Mutating a nanobody against an FMN reductase-like protein

The target is an NADPH-dependent FMN reductase-like domain-containing protein from Pseudomonadota, or one domain of it: MRNLLIVSHVPSDNTLQLAQWVVSGAGSGKVKVEFTRPLQTGPEQVLSADGIILGTTENFGYMSGAMKDFFDRIYYACLEETRGLPYALFIRAGQDGQGAKTSIERIVTGLGWRAVQEPLICKGDVSQFQEPCHQLGALMAMGLEQAIF

The starting binder is a 126-residue nanobody: QVQLVESGGGLVQPGGSLRLSCAASGFSFSFEDISEVGWFRQAPGQGLEAVAAIEGYSDSTYYADSVKGRFTISRDNSKNTLYLQMNSLRAEDTAVYYCAADGENIWDNPDDVDYWGQGTLVTVSS

In silico complex, binder last:
């Protein structure tokens, strides 16, 4: 059974809700799902993952500090062993989300991870993102189950 | 129950200094899941303006252009208190100052701030 790791910074009820919808969508496939927070996630979990979903707030035109700390700790340990890792990204944005998107894309490009879809930018009322978040989780889980990723 | 209480406002002459404090209860400024905490102000007849913020995990600080070099934001996690040191005050700094705490991105979207203090008035007048 493939392993899907969901690493999301969830500082608020809104961000927790987005992450929960992603996790719900991941239940659409026969995969082992682990939901964890950036500060509690180390290289061992990333090395064991067959796919990863990243969630962050956009803070000052960048990813959250907690998410940056995660990347700082896992980067070199995972660099040579996770090339081609399929990933997806959702962003809780106050503006357009492009700063957080770009900051994450720089790092995951260096790691050689492969995007499965365009980043999901969640601005405004989170209720409008229930279906997109569910679909992001489902795409990753079913793609891993069927070995498309 | 979250409560944010500002203090330290008052009347000061141009060029003077004040230090604002925001004491929190039911909420921790050092909580690792916080994205942003900060200070906003509202001058008479004006909208809310972001003044200064701290990114909760990294302690990186950010300032409005109008206050850079004059104001310093800080926090003391042992006292669960956020501070704003205001130096070289000008008449245009006159406003009600609010402490704000939100687990997301208060700098970019003040309308989504989860927790506000009651405000403390700063008047800069000769």
């Amino acid at each position: 059974m493939r392993n899907l790791l969901i690493v999301s910074h969830v500082p608020s009820d809104n961000t927790l809700q987005l992450a929960q919808w992603v996790v719900s969508g991941a239940g659409s496939g026969k995969v082992k799902v682990e939901f964890t927070r950036p500060l509690q996630t180390g290289p061992e979990q990333v090395l064991s993952a067959d796919g990863i979903i990243l969630g962050t707030t956009e803070n000052f035109g960048y990813m959250s500090g907690a998410m940056k700390d995660f990347f700082d700790r896992i980067y070199y340990a995972c660099l040579e062993e996770t090339r081609g890792l399929p990933y997806a990204l959702f962003i809780r944005a106050g503006q357009d989300g492009q700063g957080a998107k770009t900051s994450i894309e720089r790092i995951v490009t260096g790691l050689g991870w492969r995007a499965v879809q365009e980043p999901l930018i969640c601005k405004g009322d989170v209720s409008q993102f229930q279906e997109p978040c569910h679909q992001l989780g489902a795409l990753m889980a079913m793609g891993l189950e069927q070995a498309i990723f | 129950q979250v409560q944010l209480v500002e203090s330290g406002g008052g009347l000061v002459q141009p060029g003077g200094s004040l230090r604002l404090s925001c004491a929190a209860s039911g909420f921790s400024f050092s909580f690792e899941d916080i994205s942003e905490v900060g200070w906003f102000r509202q001058a008479p007849g004006q909208g809310l303006e972001a003044v200064a913020a701290i990114e909760g995990y990294s302690d990186s600080t950010y300032y409005a252009d109008s206050v850079k070099g004059r104001f310093t934001i800080s926090r003391d996690n042992s006292k669960n208190t956020l501070y704003l040191q205001m130096n070289s005050l000008r008449a245009e700094d006159t406003a009600v100052y609010y402490c704000a705490a939100d687990g997301e991105n208060i700098w970019d979207n003040p309308d989504d701030v989860d927790y506000w203090g009651q405000g403390t008035l700063v008047t800069v007048s000769s």

Numbering is sequential along each chain and follows no antibody scheme. The site consists largely of target loops, offering hydrophobic surface at Pro11, Leu39 and Phe60 and polar groups at His9, Ser12 and Asn59. Helices contribute Asn14, Gly65 and Ala66, and a strand supplies Arg92. All structures and effects here come from comparing computed models of the interface, and none is measured.

1. Binder Tyr57, in CDR2, lies against target Leu39, Gly65, Ala66 and Asp69 and hydrogen-bonds to Asp69. What does Y57V do to the interaction? Result: It is predicted to tighten it, and the variant becomes the working design. Val57 keeps only the Gly65 and Ala66 contacts. A compact side chain may fit these small helical residues well enough to outweigh the lost bond.

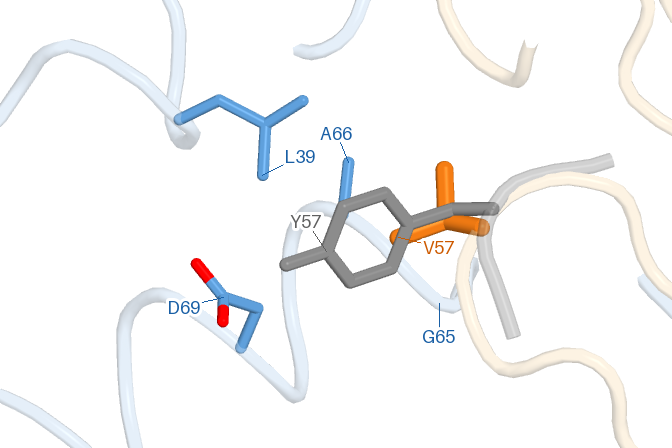
Y57V beside target Leu39, Gly65, Ala66 and Asp69, with the old side chain gray, the new one orange and target residues blue. Only one of the repeated predictions is pictured each time, with dashes for its possible hydrogen bonds; some don't hold up in repeat predictions, and the text doesn't count them.

2. Binder Ser30 has no steady contact, Ser35 grazes target His9, Pro11 and Asn59, binder Val57 meets target Gly65 and Ala66, and binder Gly103 brushes Pro11. What happens to binding in the S30T/S35E/V57Y/G103H variant? Result: It is expected to fall sharply, so the working design stands. No reliable bound arrangement emerges. Three larger side chains at the interface may crowd it, but no single mutation can be blamed.

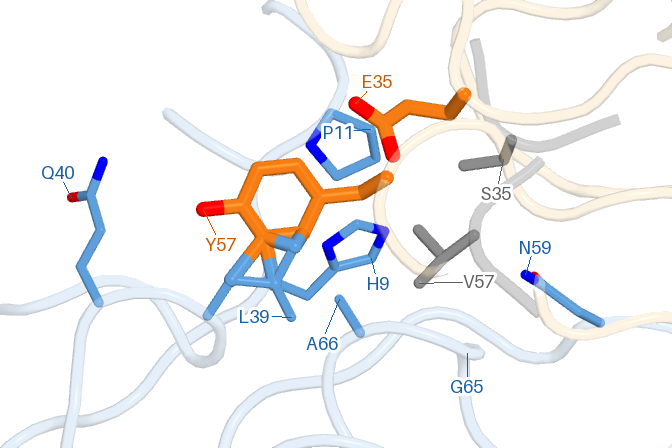
S35E and V57Y with target His9, Pro11, Leu39, Asn59, Gly65 and Ala66.

3. Binder Gly103, in CDR3, only just reaches target Pro11. Good or bad for binding: G103Q? Result: Very bad, by prediction, and it is not kept. The nanobody cannot be placed with confidence, so there are no contacts to explain the loss.

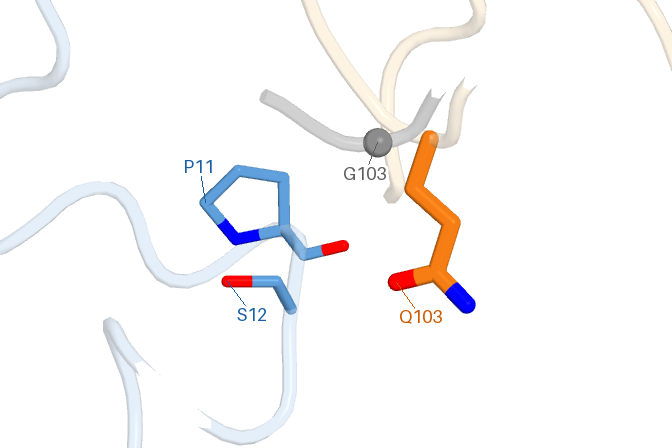
G103Q overlaid on the working design's pose, near target Pro11 and Ser12.

4. Binder Ser35, in CDR1, makes only glancing contact with target His9, Pro11 and Asn59. Does S35D raise, lower or preserve binding? Result: It raises predicted binding and joins Y57V in the working design. Asp35 hydrogen-bonds to target His9, Thr57 and Asn59 and rests against Pro11. Asn59 also gains a bond to binder Glu55 while losing those to binder Glu36 and the Glu104 backbone. A short carboxylate seems well placed to reach several polar partners here.

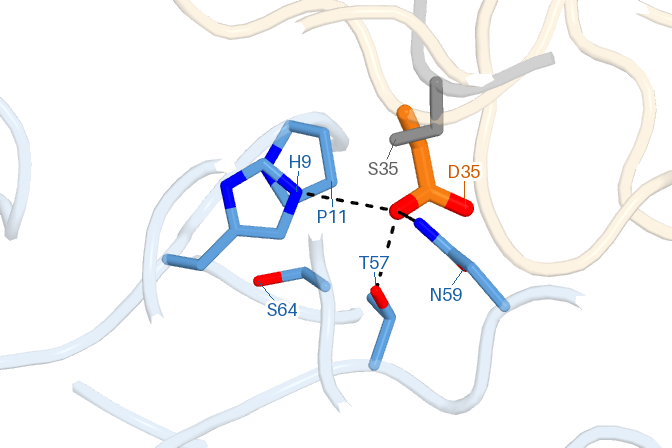
S35D among target His9, Pro11, Thr57, Asn59 and Ser64.

5. Binder Ile34 skims target His9 and Pro11, and Asp35 makes the bonds just described. Binder Glu55 bonds to target Asn59 and the Gly65 backbone, while binder Glu104 bonds to target Ser12 and Asn14 and pairs with Arg92. What does I34W/D35S/E55L/E104H do to the interaction? Result: It loosens the modelled interaction greatly and is discarded. The binding mode becomes uncertain, plausibly because three hydrogen-bonding carboxylates disappear together.

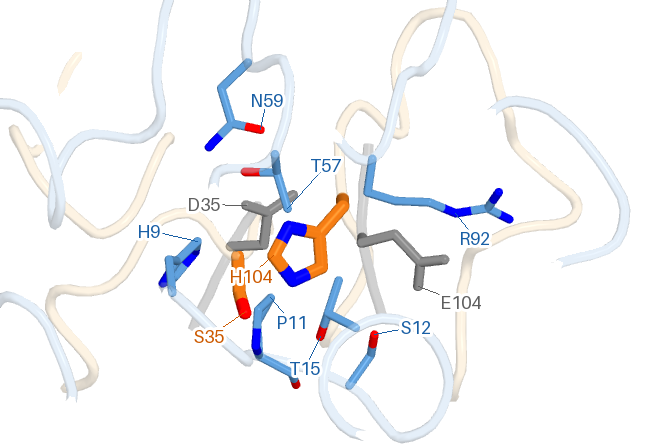
E104H and D35S overlaid on the working design's pose, near target His9, Ser12, Asn59 and Arg92.

6. In the working design, binder Val57 nestles against target Leu39, Gly65 and Ala66. What happens to binding in the V57A variant? Result: It is predicted to drop steeply, and valine stays. No dependable complex is obtained. Alanine probably leaves too little hydrophobic surface to cover this patch, so the gain from replacing tyrosine does not mean that smaller is always better.

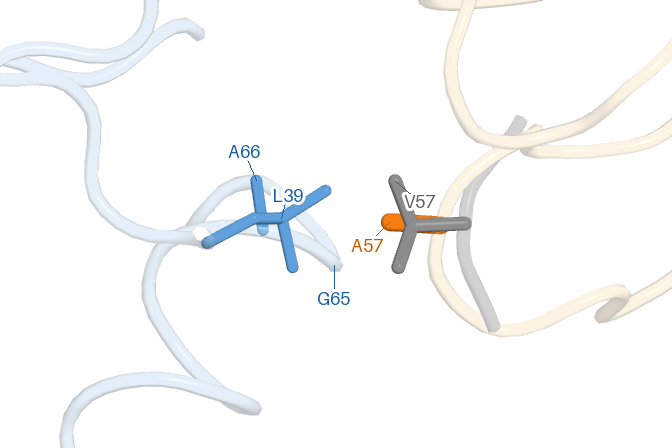
V57A superimposed on the working design's pose, with target Leu39, Gly65 and Ala66.

7. Binder Trp107, in CDR3, leans on target Phe60. Good or bad for binding: W107Q? Result: Decidedly bad in the model, so tryptophan remains. Gln107 still touches Phe60, but a slim polar amide is probably a poor substitute for a broad aromatic ring. Among other shifts, binder Glu32 loses a hydrogen bond to target Gln40, and target Asn14 exchanges binder Glu104 for Asp112 as its partner.

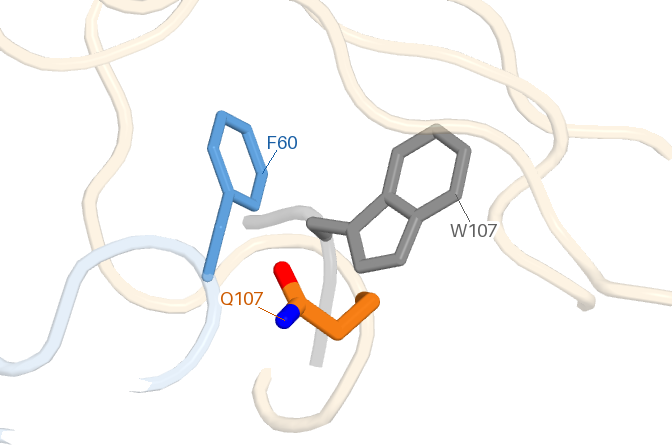
W107Q next to target Phe60.

8. Binder Ile34 lightly touches target His9 and Pro11, and binder Asp35 bonds to target His9, Thr57 and Asn59. Binder Val57 covers its patch around target Gly65, while binder Ile106 has no steady partner. Does I34L/D35E/V57S/I106L raise, lower or preserve binding? Result: It lowers computed binding severely, and nothing is kept. With no trustworthy pose, the cause is open, though a longer acid at 35 and a small polar residue at 57 are both suspects.

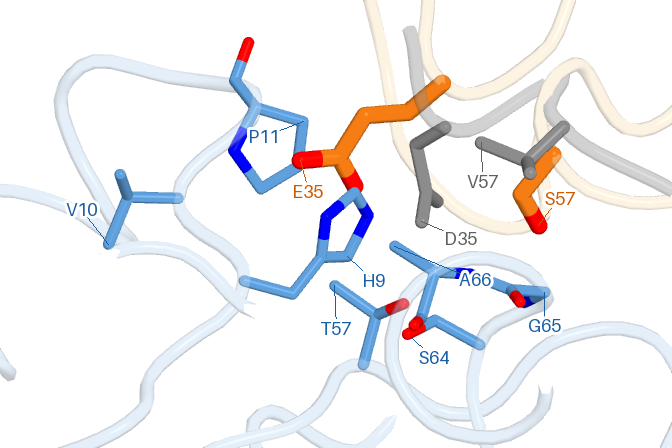
D35E and V57S overlaid on the working design's pose, near target His9, Pro11, Thr57, Gly65 and Ala66.

9. Binder Phe31 and Ile106 make no lasting target contact. Binder Asp35 bonds to target His9, Thr57 and Asn59, and binder Gly103 grazes target Pro11 and Ser12. What does F31S/D35S/G103Q/I106L do to the interaction? Result: It is predicted to tighten it, and all four mutations enter the working design. Gln103 lies against Pro11 and Ser12 and bonds to the Pro11 backbone, while Ser35 bonds only to His9. Binder Glu36 and the Glu104 backbone regain their bonds to Asn59, and binder Glu55 loses its own. This variant differs from that of trial 3 only by F31S/I106L, so one or both evidently help it accommodate glutamine. Neither new residue touches the target steadily, which suggests an effect on loop shape.

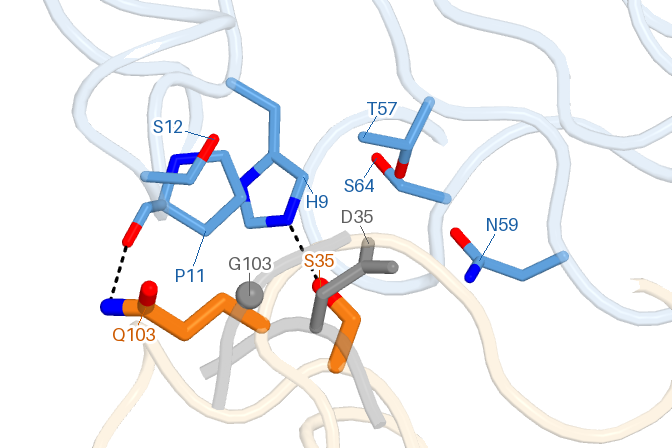
D35S and G103Q with target His9, Pro11, Ser12, Thr57 and Asn59.

10. Binder Tyr62 and Trp107 both press on target Phe60. Binder Asn105 skirts the target around Glu58 and Arg92, and binder Asp108 meets target Gln95. What happens to binding in the Y62K/N105Q/W107R/D108L variant? Result: It is expected to go far down, and the set is dropped. The model finds no convincing placement. Putting two positive charges in place of Phe60's aromatic partners is a likely cause, though it is not isolated.

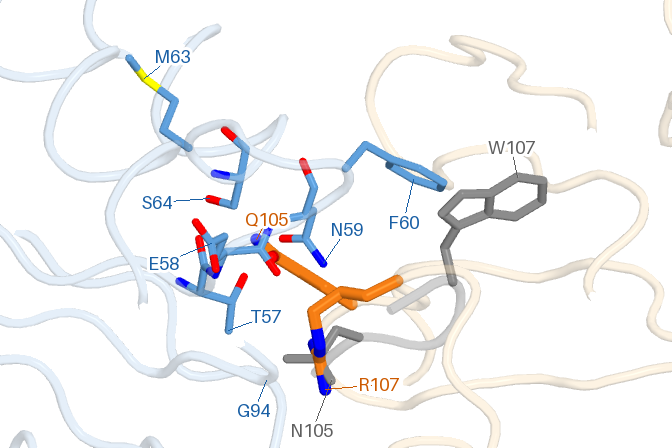
N105Q and W107R superimposed on the working design's pose, near target Glu58, Asn59, Phe60 and Gly94.

11. Binder Glu32 and Asn109 touch target Leu39 and Gly94, respectively, and binder Ile54 just reaches target Phe60. Binder Glu104 engages target Ser12, Asn14, Thr15, Asn59 and Arg92. Good or bad for binding: E32Q/I54L/E104D/N109I? Result: Predicted to be very bad, leaving the working design unchanged. The complex is too uncertain to interpret. Aspartate keeps the charge at 104 but may fall short of glutamate's partners, and the other mutations may contribute too.

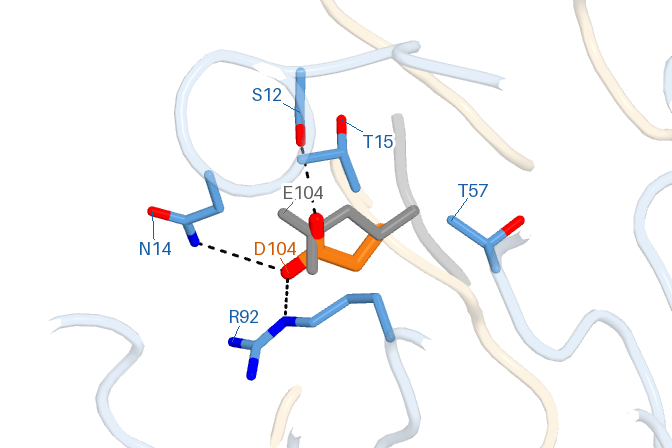
E104D with target Ser12, Asn14, Thr15, Thr57 and Arg92.

12. Binder Ser35 and Gln103 hydrogen-bond to target His9 and the Pro11 backbone, respectively. Binder Val57 covers target Gly65 and Ala66, and binder Trp107 meets target Phe60. Does S35E/V57F/Q103H/W107G raise, lower or preserve binding? Result: It greatly lowers predicted binding and is set aside. No clear binding mode remains. Losing the tryptophan ring probably matters, given trial 7, but all three CDRs change at once.

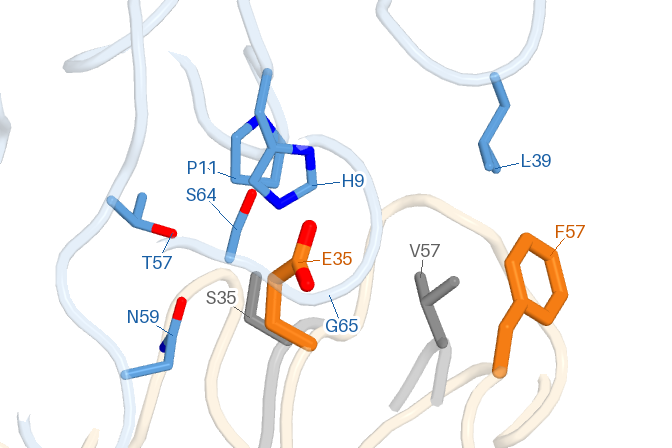
V57F and S35E overlaid on the working design's pose, near target His9, Pro11, Leu39, Asn59 and Gly65.

13. Binder Ala53, in CDR2, sits against target Phe60. What does A53V do to the interaction? Result: It loosens the computed interaction a great deal, so alanine is retained. Val53 still meets Phe60, but binder Asp33 and Gln103 no longer pack against target Pro11, while new contacts form at target Arg92 and Gln95. The two extra methyl groups may overfill a tight space and nudge the whole nanobody.

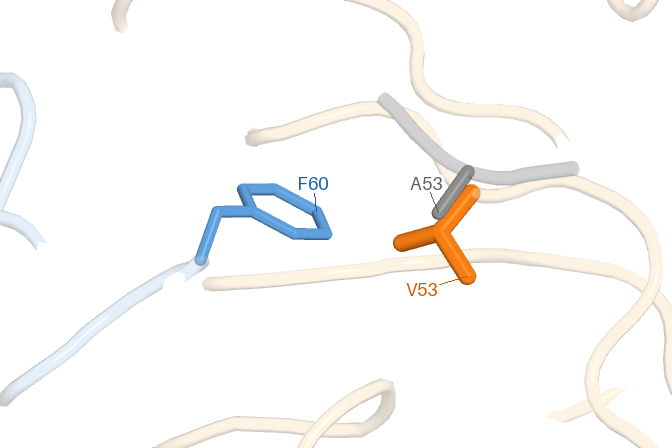
A53V beside target Phe60.

14. Binder Glu36 bonds to target Asn59 and lies against Phe60. Binder Glu32, Gln103 and Asn109 contact the target at Leu39, at Pro11 and Ser12, and at Gly94, respectively. What happens to binding in the E32H/E36G/Q103W/N109S variant? Result: It falls heavily in the prediction, and the working design holds. No credible pose is available to show why. Removing the Glu36 side chain and adding bulk at 103 could each disturb the fit.

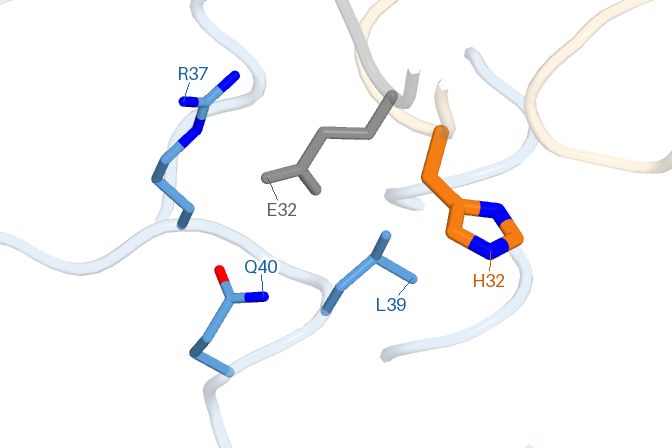
E32H superimposed on the working design's pose, with target Arg37, Leu39 and Gln40.

15. Binder Val57 rests on target Gly65 and Ala66. Good or bad for binding: V57Y? Result: Bad, as modelled, so valine continues. Tyr57 recovers its contact with target Leu39 and its hydrogen bond to Asp69, while binder Gln103 loses its packing against target Pro11. As in trial 1, more contacts at this position do not mean a better design, perhaps because the large ring compromises the fit elsewhere.

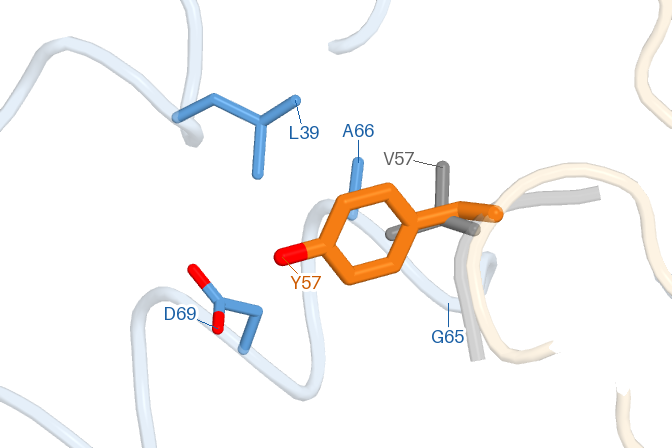
V57Y with target Leu39, Gly65, Ala66 and Asp69.

16. Binder Glu104, in CDR3, forms a salt bridge with target Arg92, touches Thr15, and bonds to Ser12, Asn14 and, through its backbone, Asn59. Does E104T raise, lower or preserve binding? Result: It is predicted to lower it sharply and is rejected. Thr104 merely sits against target Pro11 and Ser12. Binder Asp112 picks up Asn14 and Arg92, apparently without making up the loss. Threonine seems to lack the reach and charge this polar pocket calls for.

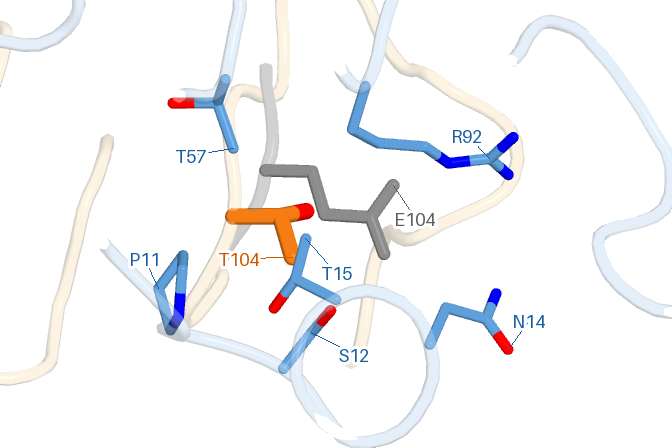
E104T among target Pro11, Ser12, Asn14, Thr15 and Arg92.

17. Binder Glu36 bonds to target Asn59 and, like binder Trp107, touches target Phe60. Binder Val57 meets target Gly65 and Ala66, and binder Gln103 lies along target Pro11 and Ser12. What does E36W/V57L/Q103V/W107V do to the interaction? Result: It is expected to loosen it drastically, and none of it carries forward. The nanobody has no well-defined position. Losing two hydrogen-bonding side chains and the ring at 107 could explain this, but their shares cannot be separated.

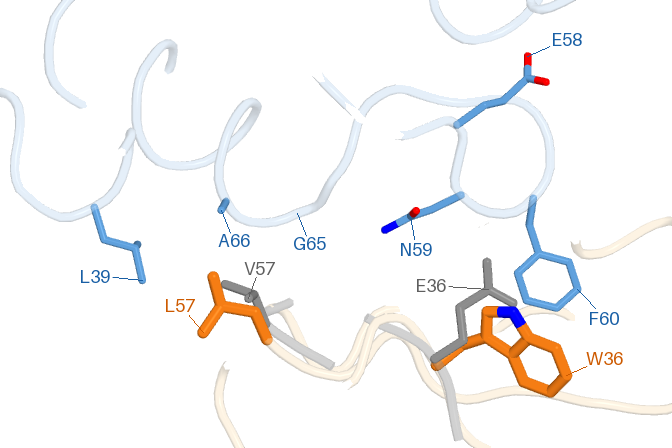
E36W and V57L with target Leu39, Asn59, Phe60, Gly65 and Ala66.

18. Binder Ser35 hydrogen-bonds to target His9. What happens to binding in the S35E variant? Result: Predicted binding goes far down, and serine stays. Glu35 bonds to target His9 and Asn59 and touches Pro11. However, binder Glu36 loses its bond to Asn59, binder Gln103 and Glu104 lose some packing, and binder Asp108 comes near the like charge of target Glu58. Since aspartate helps in the setting of trial 4, glutamate's extra length may be the trouble, although the surrounding sequence also differs.

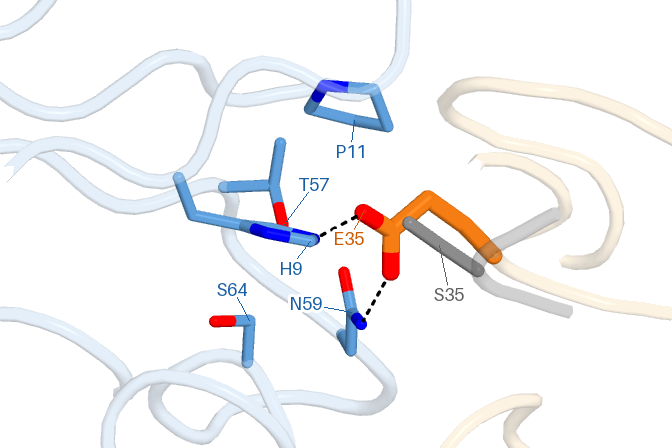
S35E among target His9, Pro11, Thr57, Asn59 and Ser64.

The best design overall is that of trial 9, which differs from the start by F31S/Y57V/G103Q/I106L and is predicted to bind far better, with a confidently modelled interface: QVQLVESGGGLVQPGGSLRLSCAASGFSFSSEDISEVGWFRQAPGQGLEAVAAIEGVSDSTYYADSVKGRFTISRDNSKNTLYLQMNSLRAEDTAVYYCAADQENLWDNPDDVDYWGQGTLVTVSS

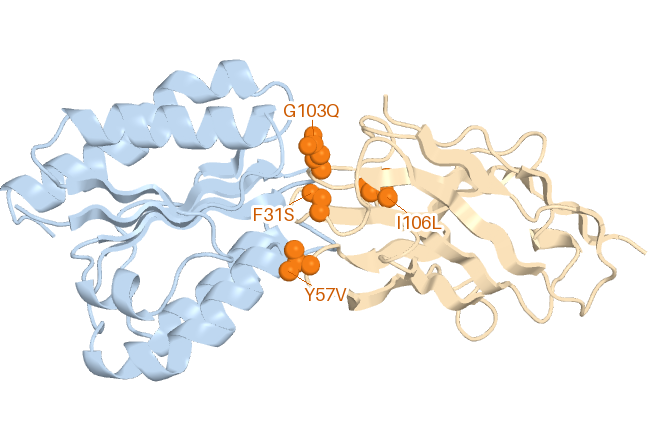
The whole final complex, with the target pale blue, the binder pale orange and the side chains that differ from the start as orange spheres.

What, then, does this target want from a binder? Around target Phe60, the predictions favor a large aromatic at binder position 107 and a small alanine at 53. Binder Glu36, Glu55 and Tyr62 complete that enclosure, though none is tested alone. Target Ser12, Asn14 and Arg92 are best served by a long acid, binder Glu104. Over target Gly65 and Ala66, a medium-sized hydrophobic residue, binder Val57, is preferred to both tyrosine and alanine.

Near target His9, the predictions favor a short polar side chain at binder position 35: aspartate does better alongside Gly103, while the best design uses serine. Binder Gln103 can bond to the target backbone at Pro11, but it is favored only in the company of F31S/I106L. The models argue against added bulk at 53, glutamate at 35, and giving up either the ring at 107 or the acid at 104.